The starting design was a 125-residue nanobody that sat against a DUF6916 domain-containing protein from Aliidongia, meeting its strands and neighbouring loops through CDR2 and CDR3. Every statement about binding here rests on computed structures and outcomes, with nothing measured.

Target sequence: MDQPPMDQQITADDFSPLVGRAFAPVGREERLTLVSVERGRVPPRATLRQPFVLFFQGSQDRLLPEGIYRFEVDGGRSFEFHVMPILTPPGAPQDYQAVFN

Starting nanobody: QVQLVESGGGSVQAGGSLRLSCAASGTKLYRYTMGWFRQAPGKEREGVAALQSFLGRTYYADSVKGRFTVSLDNAKNTVYLQMNSLKPEDTALYYCAATTALGINLLSPERYEYWGQGTQVTVSA

The predicted pose of the binder on its target:
């Protein structure tokens, strides 16, 4: 595993154009679709990143366990981040969240 | 483990106000999304209000918008539901709940991991 990616200054703007796109964790068959990007409060200092949360959906047939993964976006950029499944009603697509603080 | 204890329920005439409290132990509430739910006899449990501390957002069911306010006191590790202009239709058992989920569907009971025992609110005509 490499050192933390150079894009550790990733912002919500890096993900907003990717809503609707599939994120594929390297080495796994699960596929997560980015559903929304939710921004927190604008920080008081320019050196602080605005916090945000990514919400994804995937199949309930193949649960991606909580962890850190390298995600490849089809035809595009890759990202490394922590993701966790959240409580999801039976029969609905499985929801996940990734928190960027 | 997380424990949630509601208080402040009671009987009030229509048009009155009540403030419900939900005190937490075993964790700090700013780590969680906090929700208020209610269940009237013969009905399904429904979301009333939610507070998502991480994003600084609050959510309300349409039936309570403008009348109810959810808030958090970090120092007391307590979440409140201020209920104004109460109606007989607000009569229900009110529950406090907590979840690690930060999703936009915060009024859905299926998202919540921890629940209090409930406190009764009765609004007479």
């Amino acid at each position: 595993m490499d050192q933390p990616p150079m894009d550790q200054q990733i912002t919500a703007d890096d993900f907003s154009p990717l809503v609707g796109r599939a994120f594929a964790p390297v080495g796994r068959e699960e596929r997560l679709t980015l559903v929304s990007v939710e921004r927190g409060r604008v920080p008081p200092r320019a050196t602080l990143r605005q916090p945000f949360v990514l919400f994804f959906q995937g199949s309930q047939d193949r649960l991606l366990p909580e962890g850190i993964y390298r995600f490849e976006v089809d035809g595009g950029r890759s990202f490394e981040f922590h993701v966790m499944p959240i409580l999801t009603p039976p029969g609905a697509p499985q929801d996940y969240q990734a928190v960027f603080n | 483990q997380v424990q949630l204890v509601e208080s402040g329920g009671g009987s009030v005439q229509a048009g009155g106000s009540l403030r419900l409290s939900c005190a937490a132990s075993g964790t700090k509430l700013y780590r969680y999304t906090m929700g208020w739910f209610r269940q009237a006899p013969g009905k399904e449990r429904e979301g009333v209000a939610a507070l998502q501390s991480f994003l600084g957002r609050t959510y309300y069911a349409d039936s309570v918008k403008g009348r109810f306010t959810v808030s958090l006191d970090n120092a007391k590790n307590t979440v409140y539901l201020q209920m104004n202009s109460l109606k007989p239709e607000d009569t229900a058992l009110y529950y406090c709940a907590a979840t690690t989920a930060l999703g936009i569907n915060l009024l859905s009971p299926e998202r919540y991991e921890y629940w209090g025992q409930g406190t009764q609110v009765t609004v007479s005509a």

Numbering ran sequentially along each chain, and substitutions always refer to the binder. In CDR2, Phe54 lay on target Pro51, Val53, Val99 and Asn101, while Leu55 and Arg57 met target Glu38. In CDR3, Thr100 and Leu102 made backbone hydrogen bonds to target Gln97, and Arg111 formed a salt bridge with target Asp95. Each design was built on the running best, initially this one.

Our model suggested that p.Leu55Phe + p.Ala101Ser enhanced recognition of the target. Leu55 had rested only on target Glu38; phenylalanine also covered Arg39, Gly40, Phe52 and Val53, with a backbone hydrogen bond to Arg41. Ser101 merely grazed target Ile86, where alanine had packed. The broader ring plausibly helped, although neither substitution was tested alone. Both were carried forward.

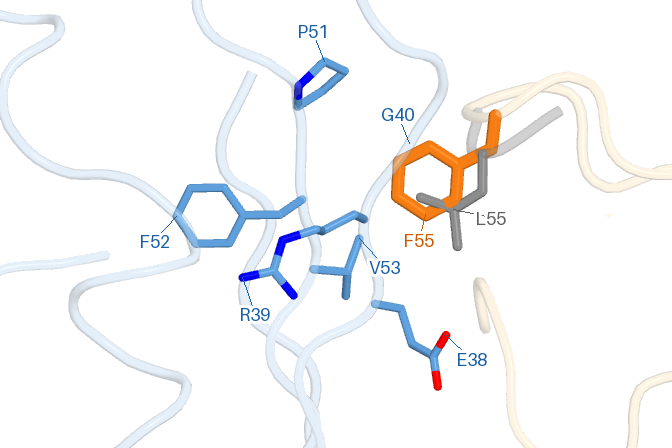
p.Leu55Phe beside target Glu38, Arg39 and Val53, with the old side chain gray, the new one orange and target residues blue. Dashes in these pictures mark polar contacts in a single prediction; some don't hold up in repeat predictions, and the text doesn't count them.

The predicted affinity of p.Phe54Gln + p.Ser101Tyr marked a steep decline from the running best, and no reliable binding arrangement emerged. Glutamine probably suited the largely nonpolar patch of target Pro51, Val53 and Val99 less than phenylalanine had, while tyrosine may have crowded target Ile86.

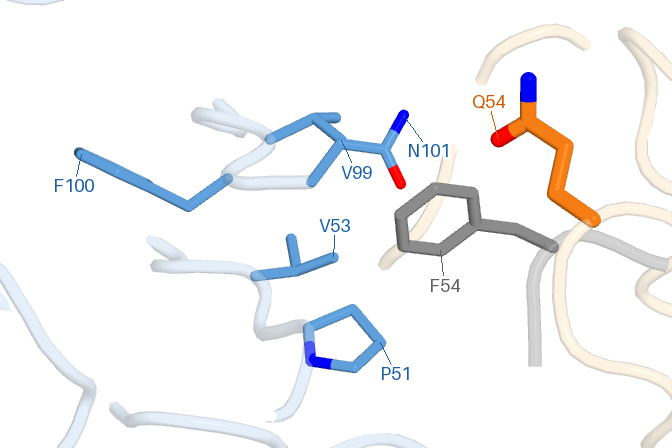
p.Phe54Gln, overlaid on the earlier pose, near target Pro51, Val53 and Val99.

Against the target, the p.Leu102Pro + p.Arg111Leu variant was predicted to perform far worse than the running best, and could not be placed with confidence. Proline lacks an amide hydrogen and constrains the backbone, which may have disrupted the bond from position 102 to target Gln97. Leucine could not reproduce Arg111's salt bridge to target Asp95.

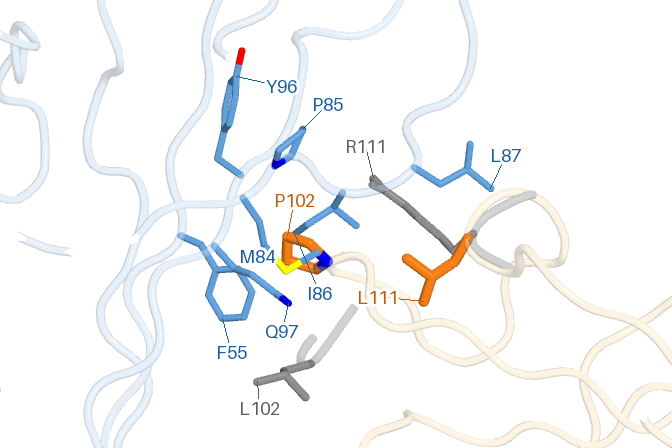
p.Leu102Pro + p.Arg111Leu, overlaid on the earlier pose, near target Phe55, Leu87 and Gln97.

Modelling suggested that p.Ser101His severely hindered recognition, leaving the complex without a dependable geometry. Serine had only brushed target Ile86 and Gln97. As histidine was the sole change, the likely lesson was that light contact did not imply room for a ring.

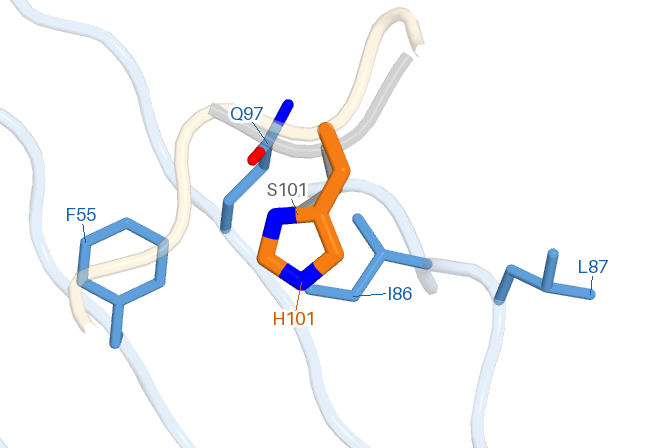
p.Ser101His near target Ile86, Leu87 and Gln97.

For p.Arg31Pro + p.Gly103Arg, computed affinity improved on the running best. Position 31, in CDR1, made no lasting contact before or after. Gly103 had scarcely reached target Phe55, whereas arginine packed against it, as its long aliphatic stem allows. In CDR2, Phe54 took over contacts with target Gly40 and the Arg41 backbone from binder Phe55, gained target Phe52 and lost Asn101. The credit could not be divided, and both substitutions were kept.

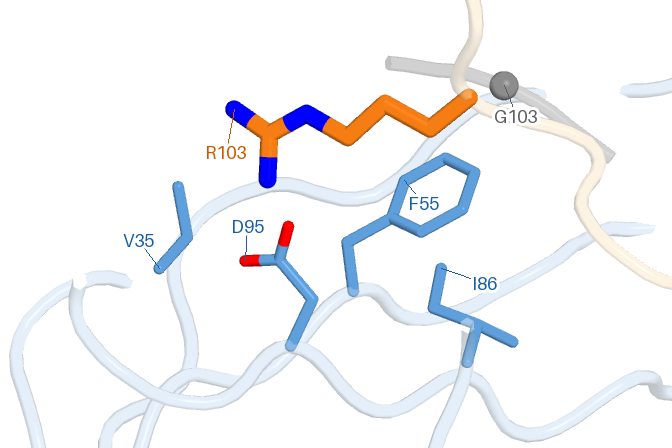
p.Gly103Arg near target Phe55, Ile86 and Asp95.

The p.Phe55Arg + p.Arg103Met variant was expected to fare far worse than the running best, and its placement was uncertain. Binder Phe55 had lain on target Glu38, Arg39 and Val53. Arginine might have paired with the glutamate, but it removed the ring and brought positive charge near target Arg39. Methionine simultaneously replaced the arginine resting on target Phe55, so either could have been responsible.

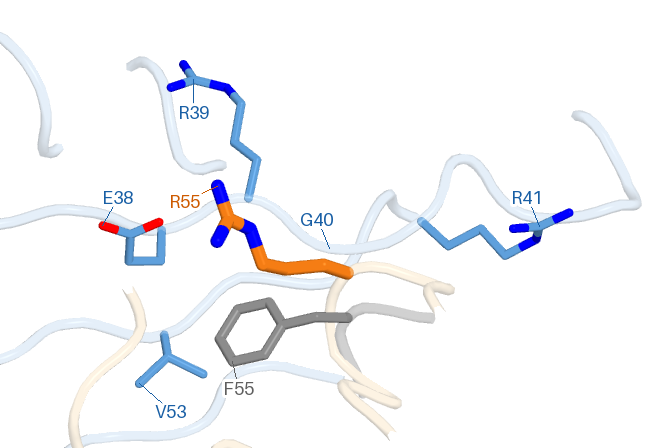
p.Phe55Arg beside target Glu38, Arg39 and Val53.

Our model suggested that p.Tyr30Glu + p.Arg111Val left recognition essentially unchanged. Glutamate lost Tyr30's hydrogen bond to target Asn101. Arg111, by then resting on target Pro89, gave way to a valine on target Leu87. Both original contacts appeared dispensable, unless the effects cancelled. The pair was not retained.

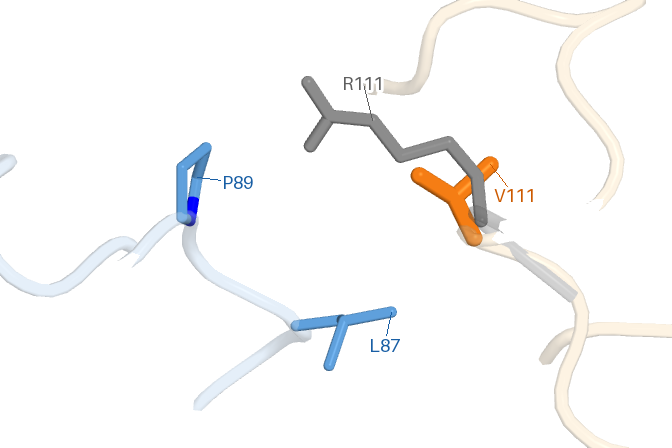
p.Arg111Val near target Leu87 and Pro89.

With p.Leu102Val + p.Arg111Tyr, predicted affinity fell below that of the running best. Valine kept the backbone bond to target Gln97 and the contact with target Phe55, but no longer reached Val53. Tyr111 only skimmed target Leu87 and Pro89. Thinner packing at either position could have explained the decline.

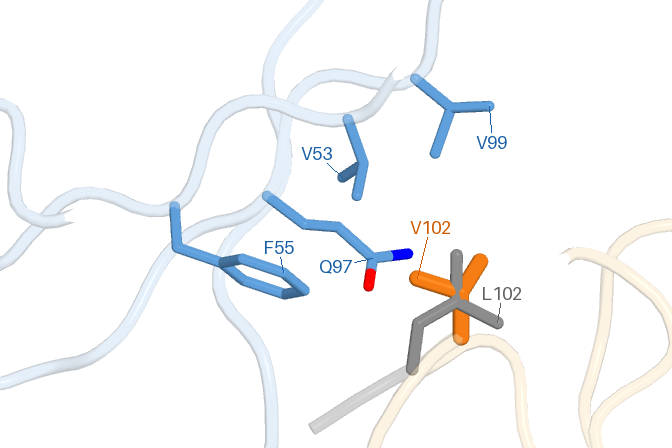
p.Leu102Val among target Val53, Phe55 and Gln97.

Against the target, p.Gly56Tyr + p.Ser101Asn was computed to perform far worse than the running best. Tyrosine packed on target Arg41, which glycine had hardly touched, and asparagine lay on target Ile86, as serine by then did. These contacts did not explain the loss; crowding at 101 or the loss of glycine's flexibility may have contributed.

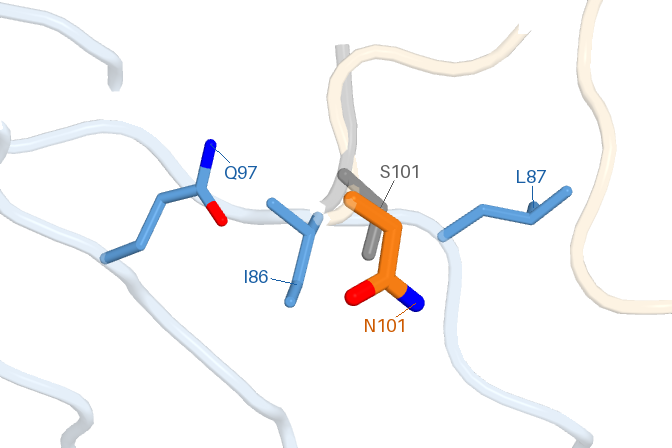
p.Ser101Asn near target Ile86, Leu87 and Gln97.

The model indicated that p.Ser101Asp greatly hindered recognition. Aspartate still lay on target Ile86, but binder Leu102 lost target Phe55, while small gains appeared elsewhere. A larger, charged group beside a hydrocarbon side chain probably cost both space and hydration.

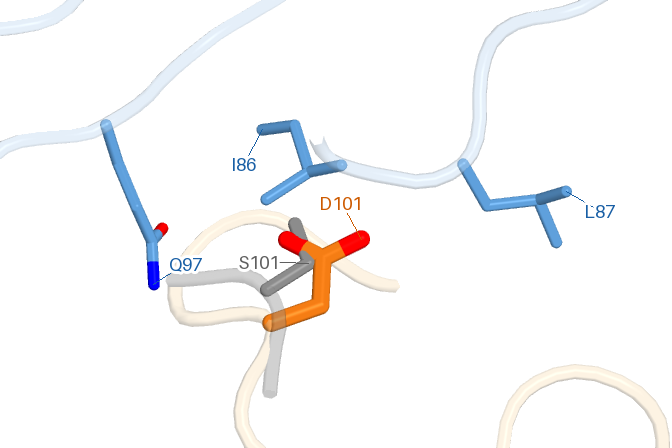
p.Ser101Asp near target Ile86, Leu87 and Gln97.

Predicted affinity for p.Phe55Trp + p.Leu102Ile dropped sharply from the running best, with no convincing complex obtained. Both substitutions preserved hydrophobic character, so shape was the likelier problem. Tryptophan enlarged the ring facing target Glu38, Arg39 and Val53, and isoleucine moved the branch point of the side chain that had fitted target Val53 and Phe55.

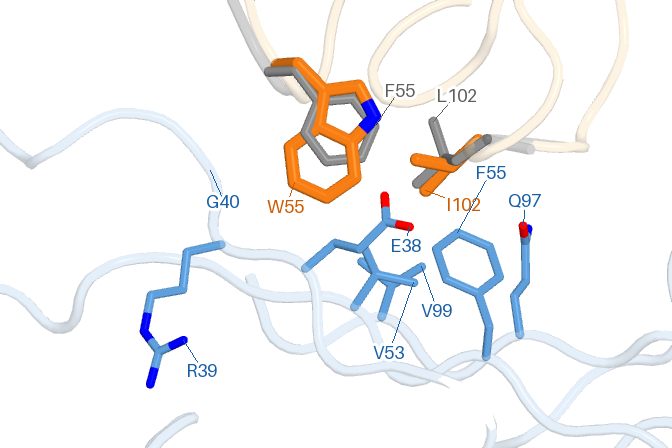
p.Phe55Trp + p.Leu102Ile near target Glu38, Arg39, Val53 and Phe55.

The p.Thr100His + p.Ser101Thr variant was predicted to do worse than the running best. Histidine retained threonine's packing on target Met84 and backbone bond to Gln97, and Thr101 stayed on target Ile86. The contacts offered no explanation, although the result agreed with a preference for very small residues at 101.

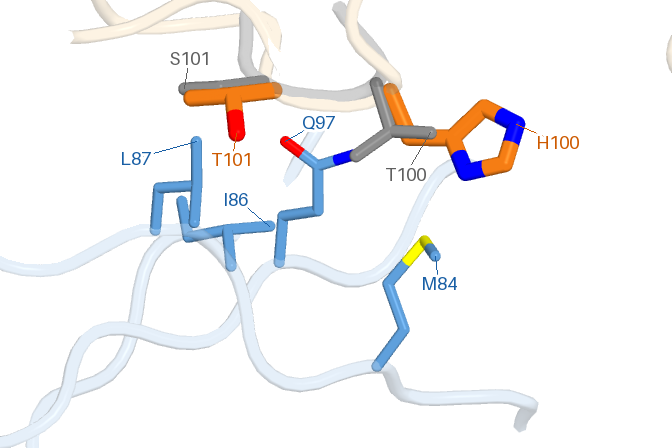
p.Thr100His + p.Ser101Thr near target Met84, Ile86 and Gln97.

Our model suggested that p.Phe54Ser + p.Arg111Met strongly impaired recognition. Phe54 had covered target Gly40, Pro51, Phe52, Val53 and Val99 and bonded to the Arg41 backbone; serine held none of these, though binder Phe55 picked up some. Methionine preserved the contact with target Pro89, making the missing ring the more probable cause.

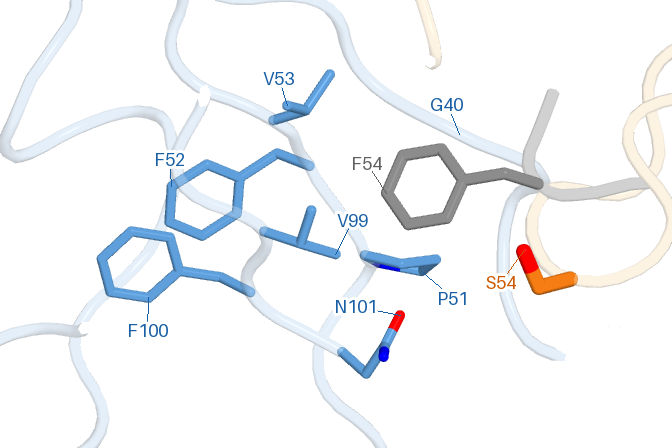
p.Phe54Ser facing target Pro51, Phe52, Val53 and Val99.

The computed affinity of p.Leu106Ala was an improvement over the running best. Neither leucine nor alanine made steady contact with the target, but binder Arg111 regained its salt bridge to target Asp95. The effect was presumably indirect, perhaps through the way CDR3 settled. Alanine was carried forward.

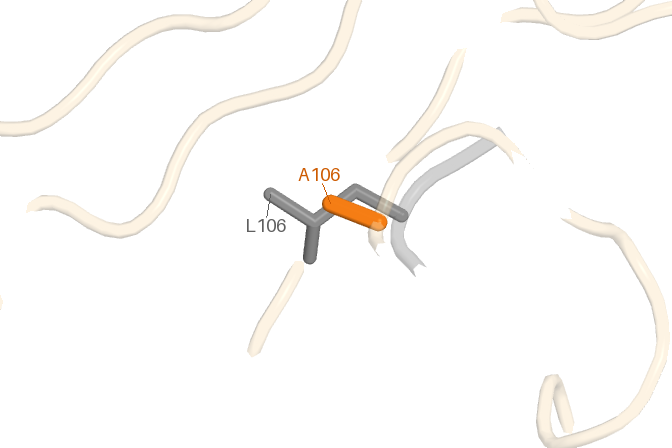
p.Leu106Ala, with no target residue close enough to be drawn.

Against the target, p.Tyr30Met + p.Leu102Tyr was expected to perform far worse than the running best, and its position remained unresolved. Methionine could not maintain Tyr30's hydrogen bond to target Asn101, but that loss had been tolerated earlier. Suspicion therefore fell on Tyr102, perhaps too bulky for leucine's place against target Val53 and Phe55.

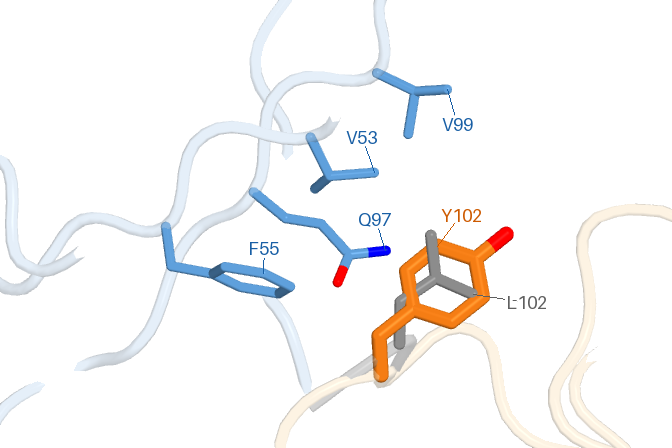
p.Leu102Tyr near target Val53, Phe55 and Gln97.

Modelling indicated that p.Phe54Trp + p.Thr100Met greatly weakened recognition. Tryptophan kept phenylalanine's contacts and added a hydrogen bond to target Asn101, while methionine kept threonine's contacts with target Met84 and Gln97. The contacts left the decline unexplained, though the larger side chains may have introduced strain.

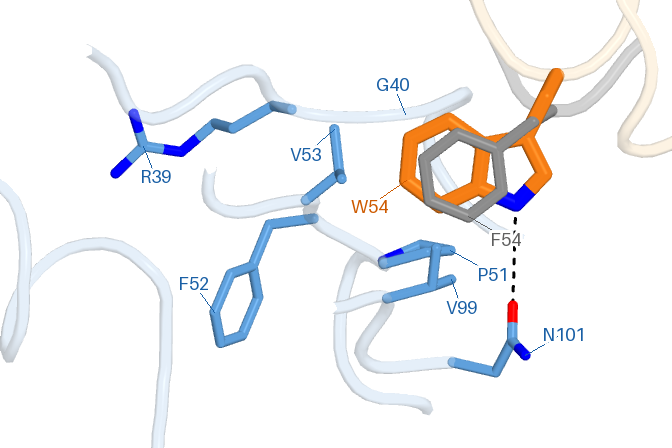
p.Phe54Trp against target Pro51, Val53, Val99 and Asn101.

For p.Pro31Met + p.Glu113Ser, predicted affinity declined from the running best. Methionine packed on target Val99, which proline had only grazed, and position 113 remained marginal to target Leu87. Binder Arg57 and Arg103 gained salt bridges to target Glu38 and Asp95, respectively, but Leu102 lost target Val53. That loss, or the removal of proline's rigidity, may have outweighed the gains.

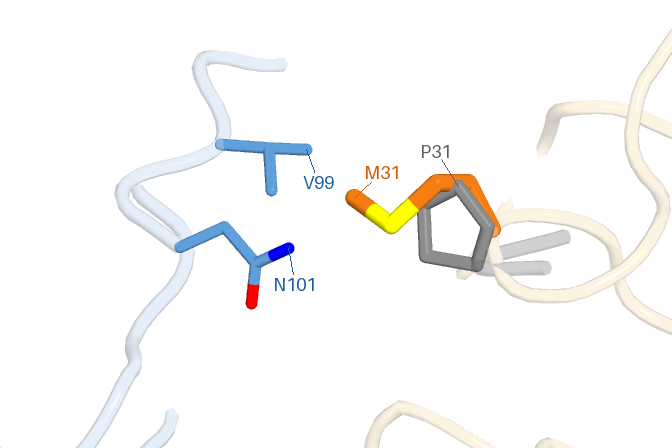
p.Pro31Met near target Val99 and Asn101.

The best design overall carried p.Arg31Pro + p.Leu55Phe + p.Ala101Ser + p.Gly103Arg + p.Leu106Ala. It was predicted to bind far better than the start, with moderate confidence in the modelled interface.

Final nanobody: QVQLVESGGGSVQAGGSLRLSCAASGTKLYPYTMGWFRQAPGKEREGVAALQSFFGRTYYADSVKGRFTVSLDNAKNTVYLQMNSLKPEDTALYYCAATTSLRINALSPERYEYWGQGTQVTVSA

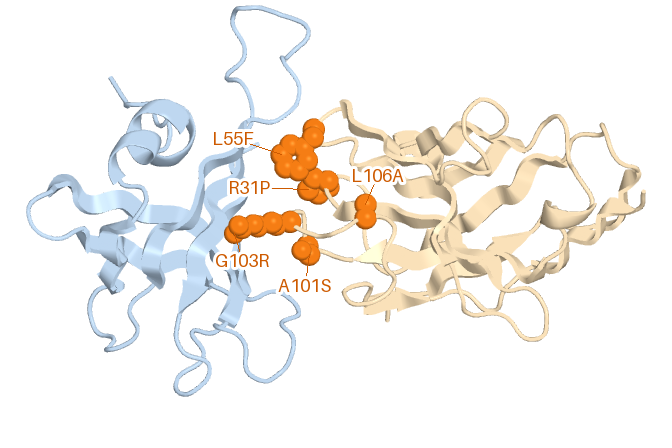
The final complex, with the target pale blue, the binder pale orange and side chains differing from the start as orange spheres.

The predictions favored paired phenylalanines in CDR2, with binder Phe54 on the nonpolar patch around target Pro51, Val53 and Val99, and binder Phe55 along target Glu38 to Gly40. In CDR3, they favored Thr100 on target Met84 and Leu102 on target Val53 and Phe55, both with backbone bonds to target Gln97, and a very small residue between them against target Ile86. Arginine at 103 accompanied a gain, and alanine at 106 helped from outside the interface. Binder Tyr30 and Arg111 supplied polar contacts but appeared more replaceable.

The clearest thing to avoid was bulk or negative charge at binder position 101. Polar residues or tryptophan at 54 and 55, larger residues at 100 and every replacement tried for Leu102 were also disfavored, though only in combination with other substitutions. In these models, the target rewarded side chains of the appropriate size and shape more consistently than added polar contacts.